Editing a minibinder against a Luteitalea four helix bundle protein

The target is a four helix bundle protein from Luteitalea.

Target sequence: MSTQPRDLTERSLQFSRDLLLFIEREQERRVFPPRLLDQLMRAGTSIGAQNAEADSAISRKHLLSLRARALQEATETQYWLKVLASADRSDSAESIQKLTGQASELVAILTTCVKRLRGQ

Starting binder sequence: SSKAFEAAKKLKEKENFTADDIEEVYEAAQEEAPELAPELAEVLRKLNRILSRYGIEFGGDIDEDIDEEDKEELEELRERAVEVAKKVQEKVQQ

Co-folded model of the target and the binder:
């Protein structure tokens, strides 16, 4: 039912692109503190960076480490998006909701990956 | 007997071996048959890339709607793993 890419690396790259566009618009509007937007951007783009590195993994231990880091970043991204949503004016709400949905999907996928890699 | 021999034997005997079983052979081969280890690393890398497309990691079930091209490549990679395991077993038997 998702229109998102099936490939985890491609899915998280698309999220990074959507996030970058959102951050650029919000930086120009100057509604949110710049440091908050910097935290969101770092965490959100790191998800894809970890997943891209995972494409080269050949051991369960290394793959688990990278997927666990990606999960940590996705969870942090969810938190920052919740902070934005709690402080948001109505003209950003739809974009924040879309990004939150994408981040929540990444958390769900990565949670499953980590559980399987741990043998859970 | 050697770790490499036992790991290769287990992989060859399992009906539904997984990437974990291949990794076990790879780790042992690094010490006991190092010239064969790079091919196992390549098999593991390619397996991981394909399985990641479907959200499946090492040891995951592959009975979902997987593209026929990907199913064929997965089977080829599994056959390569068996062939390298045979070579590892033969190498360490001597």
């Amino acid at each position: 039912m998702s229109t998102q890419p099936r490939d985890l690396t491609e899915r998280s790259l698309q999220f990074s692109r959507d996030l970058l566009l959102f951050i650029e618009r919000e930086q120009e509007r100057r509604v949110f503190p710049p440091r908050l937007l910097d935290q969101l951007m770092r965490a959100g783009t790191s998800i894809g960076a970890q997943n891209a590195e995972a494409d080269s993994a050949i051991s369960r231990k290394h793959l688990l480490s990278l997927r666990a880091r990606a999960l940590q970043e996705a969870t942090e991204t969810q938190y920052w998006l919740k902070v934005l949503a709690s402080a948001d004016r109505s003209d950003s709400a739809e974009s924040i909701q879309k990004l939150t949905g994408q981040a929540s999907e990444l958390v769900a996928i990565l949670t499953t990956c980590v559980k399987r890699l741990r043998g859970q | 007997s050697s770790k490499a021999f036992e790991a290769a034997k287990k992989l060859k005997e399992k009906e539904n071996f997984t990437a974990d079983d291949i990794e076990e052979v790879y780790e042992a081969a690094q010490e006991e048959a190092p010239e064969l280890a790079p091919e196992l690393a390549e098999v593991l890398r390619k397996l991981n890339r394909i399985l990641s497309r479907y959200g499946i990691e090492f040891g995951g079930d592959i009975d979902e709607d997987i593209d026929e091209e990907d199913k064929e490549e997965l089977e080829e990679l599994r056959e390569r793993a068996v062939e390298v395991a045979k070579k590892v077993q033969e190498k360490v038997q001597q």

The structures and binding effects here are all computed rather than measured, so experiments might tell a different story.

If you make p.Tyr54Asn in the starting binder, predicted binding to the target goes up. Position 54, on the binder's third helix, only grazes target Arg6 with either side chain. The visible gain is elsewhere, as binder Asn48 picks up a hydrogen bond to the backbone of target Ala57. Trading a bulky ring for a small amide may let the helix settle more favorably. The edit is carried forward.

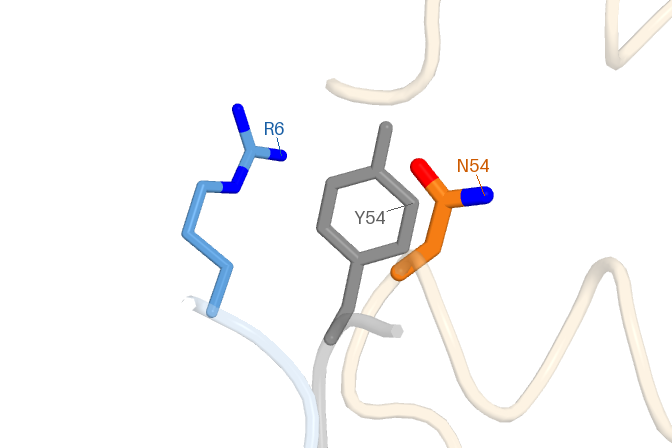
The p.Tyr54Asn edit beside target Arg6, with the old side chain in gray, the new one in orange and the target in blue. Only one of the repeated predictions is pictured each time, with dashes for its possible hydrogen bonds; the text counts only contacts that most of the models share.

The p.Glu23Asp variant is predicted to be far less able to bind than the best design so far. Binder Glu23, on the second helix, rests against target Ser59 and hydrogen bonds to the backbone of target Arg60. Aspartate keeps the charge but is one carbon shorter, and the variant cannot be placed reliably on the target. Reach probably matters here, and Glu23 stays.

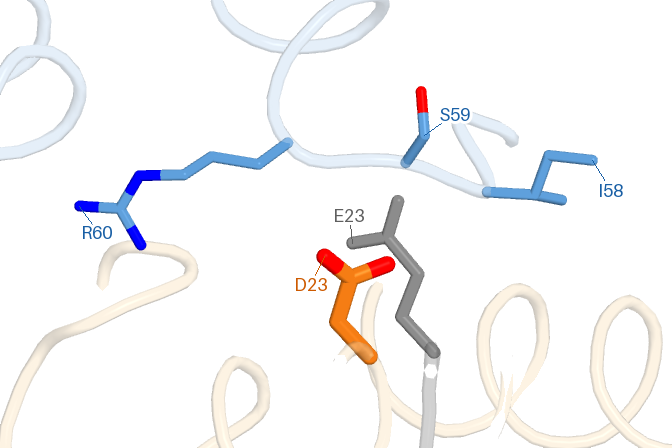
The p.Glu23Asp edit with target Ile58, Ser59 and Arg60.

Provided p.Arg45Trp is present, the binder's hold is expected to loosen sharply. Arg45, on the binder's third helix, lies against target Ser56 and Ile58, while tryptophan yields no trustworthy bound arrangement. A rigid double ring may be unable to follow a surface that a flexible chain can lie along. The edit is dropped.

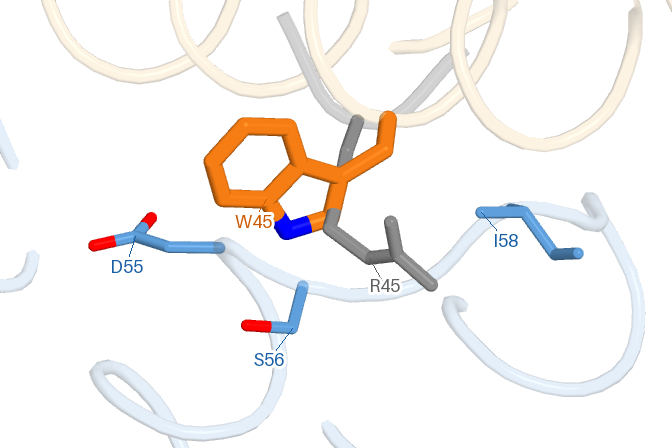
The p.Arg45Trp edit with target Asp55, Ser56 and Ile58.

For p.Arg53Trp, the prediction is much weaker binding than in the best design so far. Binder Arg53, also on the third helix, only brushes target Arg6 and Asp7, and the variant's position on the target is uncertain. Such light contacts do not explain so large a loss. Arg53 is kept.

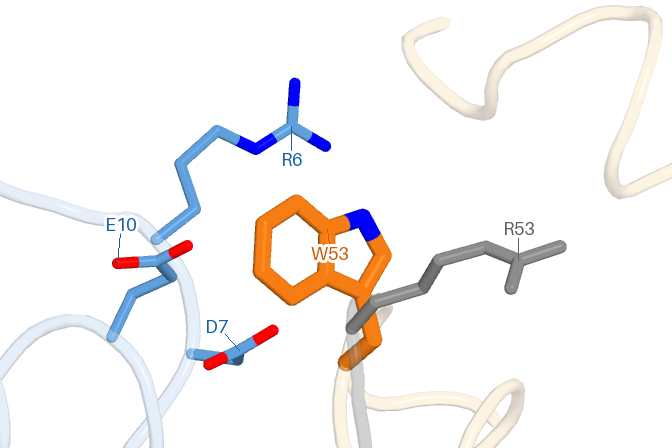
The p.Arg53Trp variant laid onto the earlier design's pose, with target Arg6, Asp7 and Glu10.

If you make p.Arg49Ile, computed binding goes down. Arg49 on the binder's third helix makes glancing contact with target Asp55, and isoleucine leaves no dependable picture of the complex. A long, positive side chain plausibly suits this acidic neighbor better than a branched, oily one, so arginine remains.

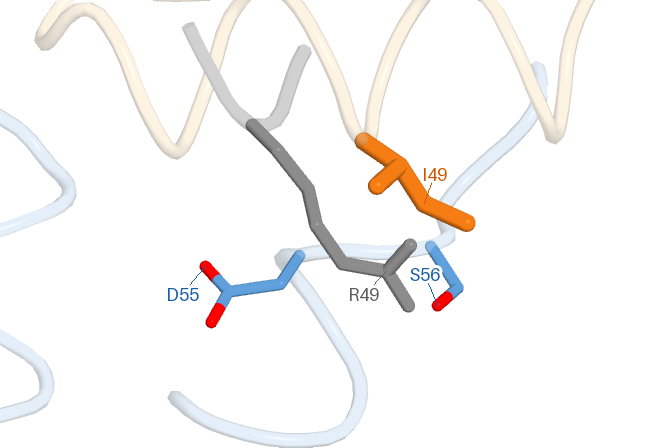
The p.Arg49Ile edit with target Asp55 and Ser56.

The p.Glu23Tyr variant is expected to leave the binder less able to bind. Glutamate fits against target Ser59 and the backbone of Arg60, whereas the tyrosine version has no well-defined placement. Tyrosine has plenty of length, which suggests that the site also calls for a slim shape or a carboxylate tip. The edit is set aside.

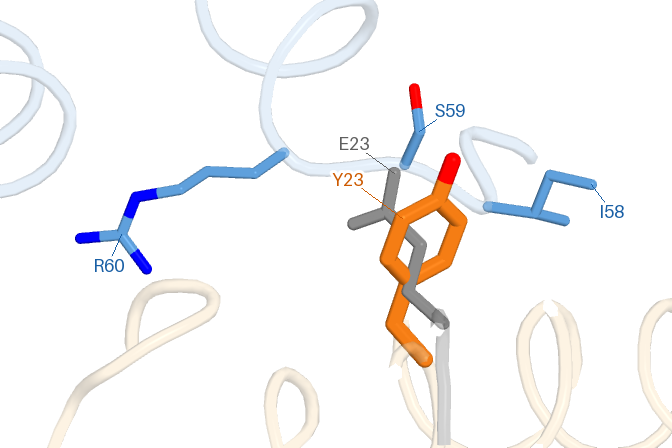
The p.Glu23Tyr edit with target Ile58, Ser59 and Arg60.

With p.Leu44Asn present, the modelled hold on the target loosens greatly. Leu44, on the binder's third helix, makes a hydrophobic contact with target Ile58, and no convincing complex emerges with asparagine. An amide would likely give up water there without finding a hydrogen bond partner on the isoleucine side chain. Leu44 stays.

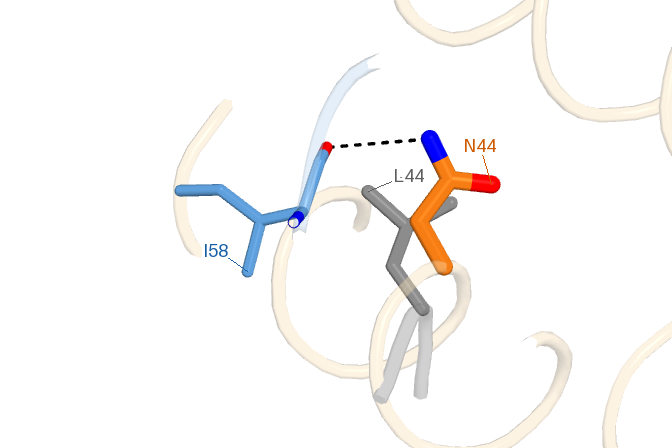
The p.Leu44Asn edit with target Ile58.

For p.Phe58Trp, the call is a large improvement in predicted binding over the best design so far. Binder position 58 sits in a loop, and both rings nestle against target Ile58, Ser59, Arg60 and Leu63. Since the partners are unchanged, the gain probably comes from tryptophan's broader ring covering the same patch more fully. Trp58 is carried forward alongside Asn54.

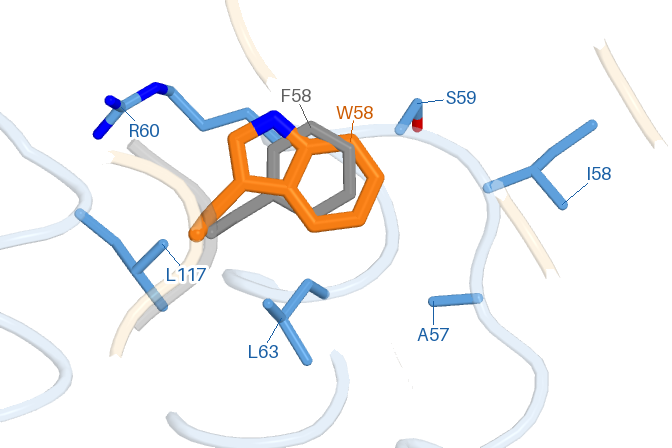
The p.Phe58Trp edit with target Ala57, Ile58, Ser59, Arg60, Leu63 and Leu117.

If you make p.Asp20Glu, predicted binding falls steeply. Asp20, on the binder's second helix, forms a salt bridge with target Arg60. Glutamate keeps that bridge and also leans against the arginine, so the contacts do not account for the drop. Preserving a charge pair is no guarantee of a harmless edit, and Asp20 is retained.

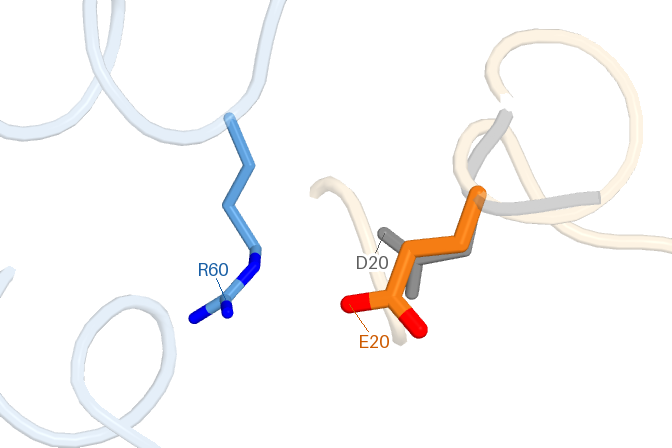
The p.Asp20Glu edit with target Arg60.

The p.Arg45Lys variant is predicted to leave the binder about as able to bind as before. In the best design so far, binder Arg45 skims the target from Asp55 to Ile58, while lysine settles against target Ser56. Set beside the tryptophan result, this suggests that a flexible, positive side chain is enough here. With no clear gain, Arg45 stays.

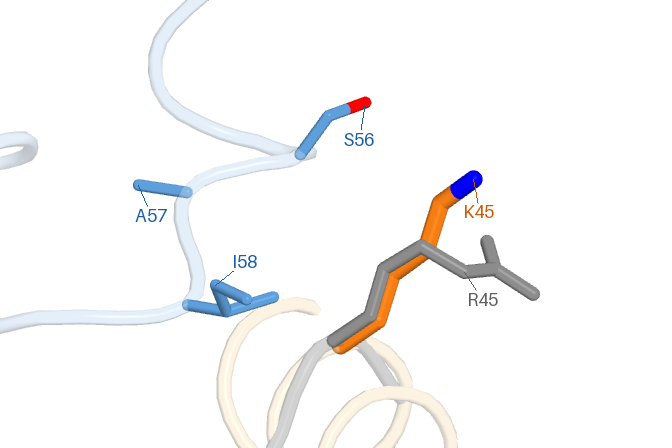
The p.Arg45Lys edit with target Ser56, Ala57 and Ile58.

Provided p.Asp63Glu is present, the binder's hold is expected to tighten. Asp63, in the binder's loop, forms a salt bridge with target Arg6, yet its replacement makes no lasting target contact. Instead, Arg6 gains a hydrogen bond with binder Asn54, another with the backbone of binder Asp65, and a salt bridge with the Asp65 side chain. The edit may free the arginine to take up a better set of partners. Glu63 joins Asn54 and Trp58 in the best design so far.

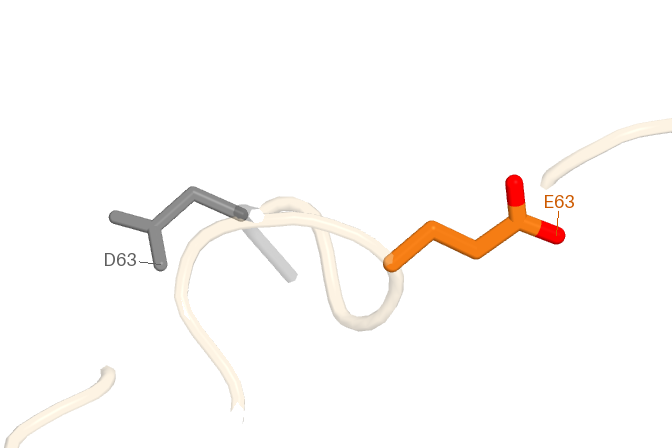
The p.Asp63Glu edit, with the old binder laid onto the new pose and no target residue close enough to draw.

For p.Trp58Tyr, computed binding is greatly weakened relative to the best design so far. Tyrosine in the binder's loop still lies against target Ser59, Arg60 and Leu63, but exchanges packing against target Ile58 for a hydrogen bond to its backbone. Binder Ser52 loses its hydrogen bond to target Arg67, and binder Asn54 and Asp67 lose a hydrogen bond and a salt bridge, respectively, to target Arg6. The new bond apparently cannot repay these losses, and Trp58 is kept.

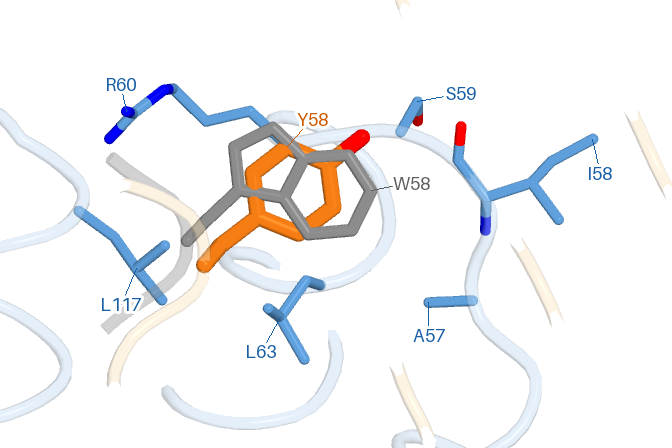
The p.Trp58Tyr edit with target Ala57, Ile58, Ser59, Arg60, Leu63 and Leu117.

If you make p.Asp65Glu, modelled binding goes down. Asp65, in the binder's loop, holds target Arg6 through both its backbone and its charge, whereas glutamate has no persistent target contact. The hydrogen bonds from binder Asn54 to target Arg6 and from binder Ser52 to target Arg67 also disappear. The extra carbon probably upsets the geometry around Arg6, so Asp65 remains.

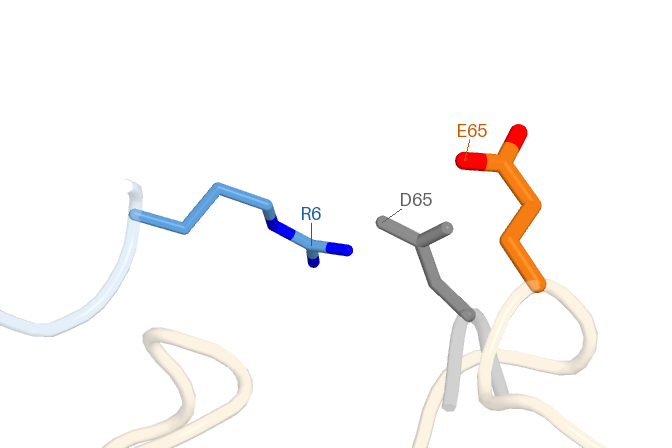
The p.Asp65Glu edit with target Arg6.

The p.Leu44Phe variant is expected to be much less able to bind. Where binder Leu44 meets target Ile58, phenylalanine spreads across target Ala57, Ile58, Ser59, Arg60 and Leu63. Binder Glu23 gains a salt bridge with target Arg60, and binder Glu57 meets target Thr112. However, Glu23 loses its grip on Ser59 and the Arg60 backbone, and binder Tyr26 comes away from target Ile58. The larger ring seems to win its contacts by displacing more valuable ones. The edit is dropped.

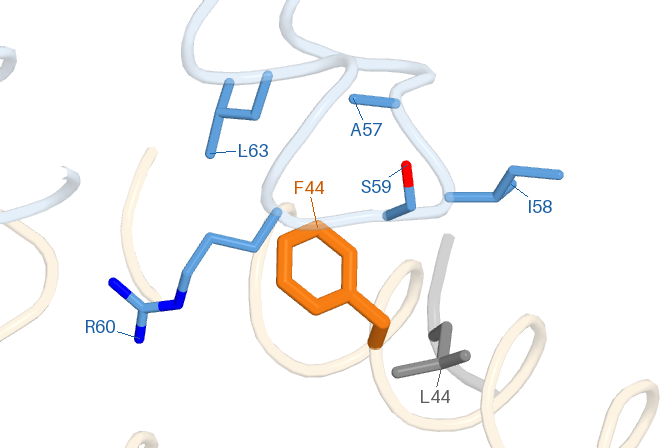
The p.Leu44Phe edit with target Ala57, Ile58, Ser59, Arg60 and Leu63.

With p.Trp58Phe present, the predicted hold loosens. This restores the binder's original loop residue, which still touches target Ile58, Ser59, Arg60 and Leu63, but the hydrogen bond between binder Ser52 and target Arg67 is lost. The broader ring appears to remain useful after the rearrangement around target Arg6, and Trp58 stays.

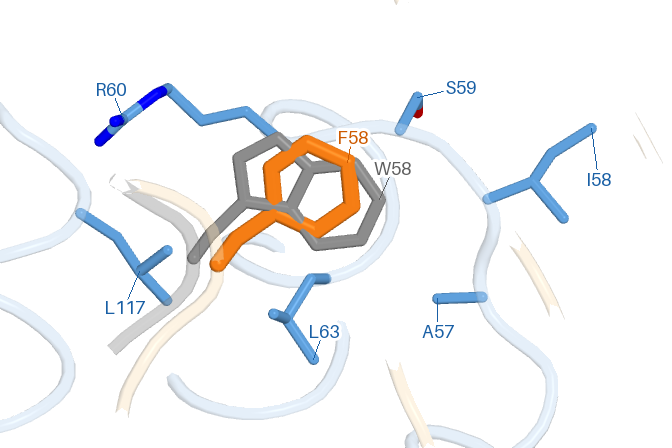
The p.Trp58Phe edit with target Ala57, Ile58, Ser59, Arg60, Leu63 and Leu117.

For p.Glu23Ala, the prediction is far weaker binding than in the best design so far. Alanine gives up the contact with target Ser59 and the hydrogen bond to the Arg60 backbone, with nothing stable in their place. Binder Asp65 also loses its salt bridge to target Arg6. Together with aspartate and tyrosine, this points to a need for glutamate's particular combination of reach and hydrogen bonding. Glu23 is retained.

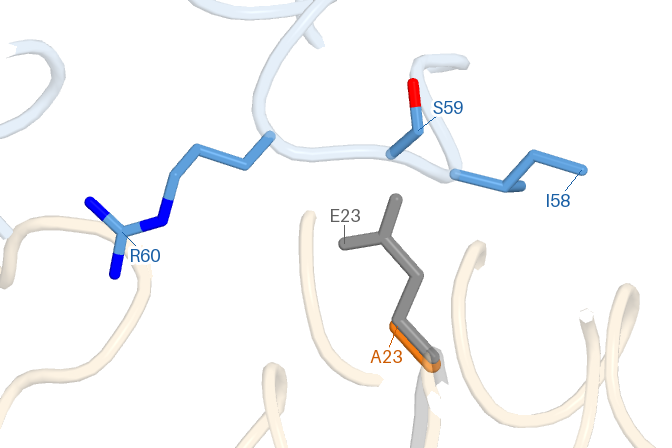
The p.Glu23Ala edit with target Ile58, Ser59 and Arg60.

If you make p.Trp58His, computed binding drops a long way. Binder Trp58 covers target Ile58, Ser59, Arg60 and Leu63, while the histidine variant cannot be positioned with any certainty. Its smaller, more polar ring is likely a poor cover for this patch, in keeping with the losses for tyrosine and phenylalanine. The edit is not kept.

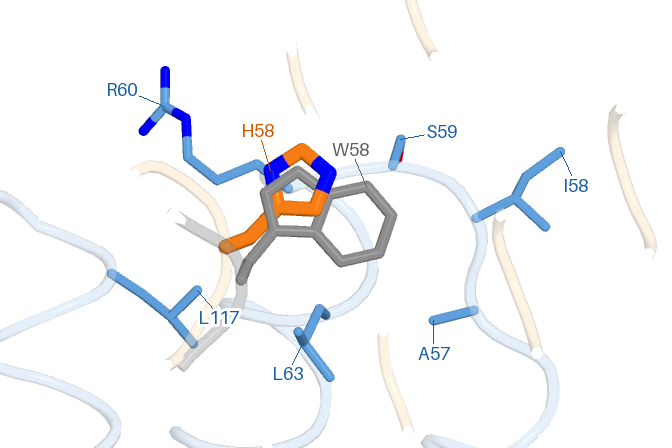
The p.Trp58His edit with target Ala57, Ile58, Ser59, Arg60, Leu63 and Leu117.

The best design overall carries p.Tyr54Asn, p.Phe58Trp and p.Asp63Glu. It is predicted to bind far better than the starting binder, and its interface is modelled with confidence.

Final binder sequence: SSKAFEAAKKLKEKENFTADDIEEVYEAAQEEAPELAPELAEVLRKLNRILSRNGIEWGGDIEEDIDEEDKEELEELRERAVEVAKKVQEKVQQ

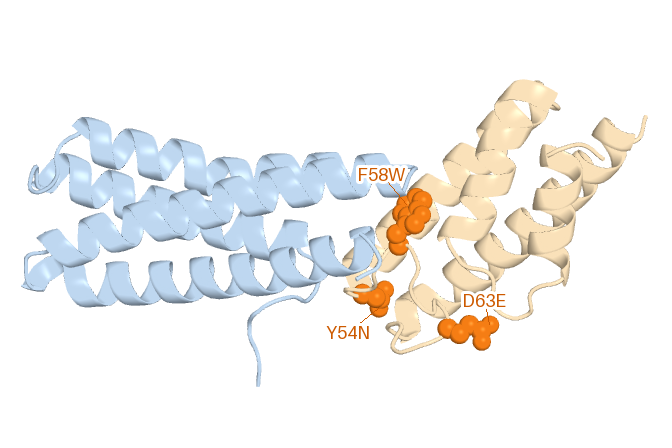
The whole final complex, with the target in pale blue, the binder in pale orange and the side chains that differ from the start as orange spheres.

The predictions favor a binder that fits closely around the target's Ala57 to Ser59 loop and the helix that follows. Binder Tyr26, Leu44, Arg45 and Trp58 gather around target Ile58. Position 58 does best with tryptophan's broad ring, position 44 with a medium-sized hydrophobic side chain, and position 45 with flexible arginine or lysine. Beside target Arg60, the preferred binder residues are glutamate at 23 to reach the backbone and aspartate at 20 for the salt bridge.

Polar contacts complete the modelled interface. Target Arg6 is held by binder Asn54, Asp65 and Asp67, an arrangement that favors the shorter acid at 65 and, indirectly, the longer one at 63. Binder Arg49 lies against target Asp55 and is preferred to isoleucine. Binder Asn48 bonds to the target backbone at Ala54, Asp55 and Ala57, while binder Ser52 and Glu57 engage target Arg67 and Arg116, respectively, though no variant tests these binder positions directly.

The predictions argue against tryptophan at binder positions 45 and 53, a polar amide or bulky ring at 44, smaller rings at 58, and giving up glutamate at 23. They also discourage treating aspartate and glutamate as interchangeable, since against this target the length of an acidic side chain matters even when its charge stays the same.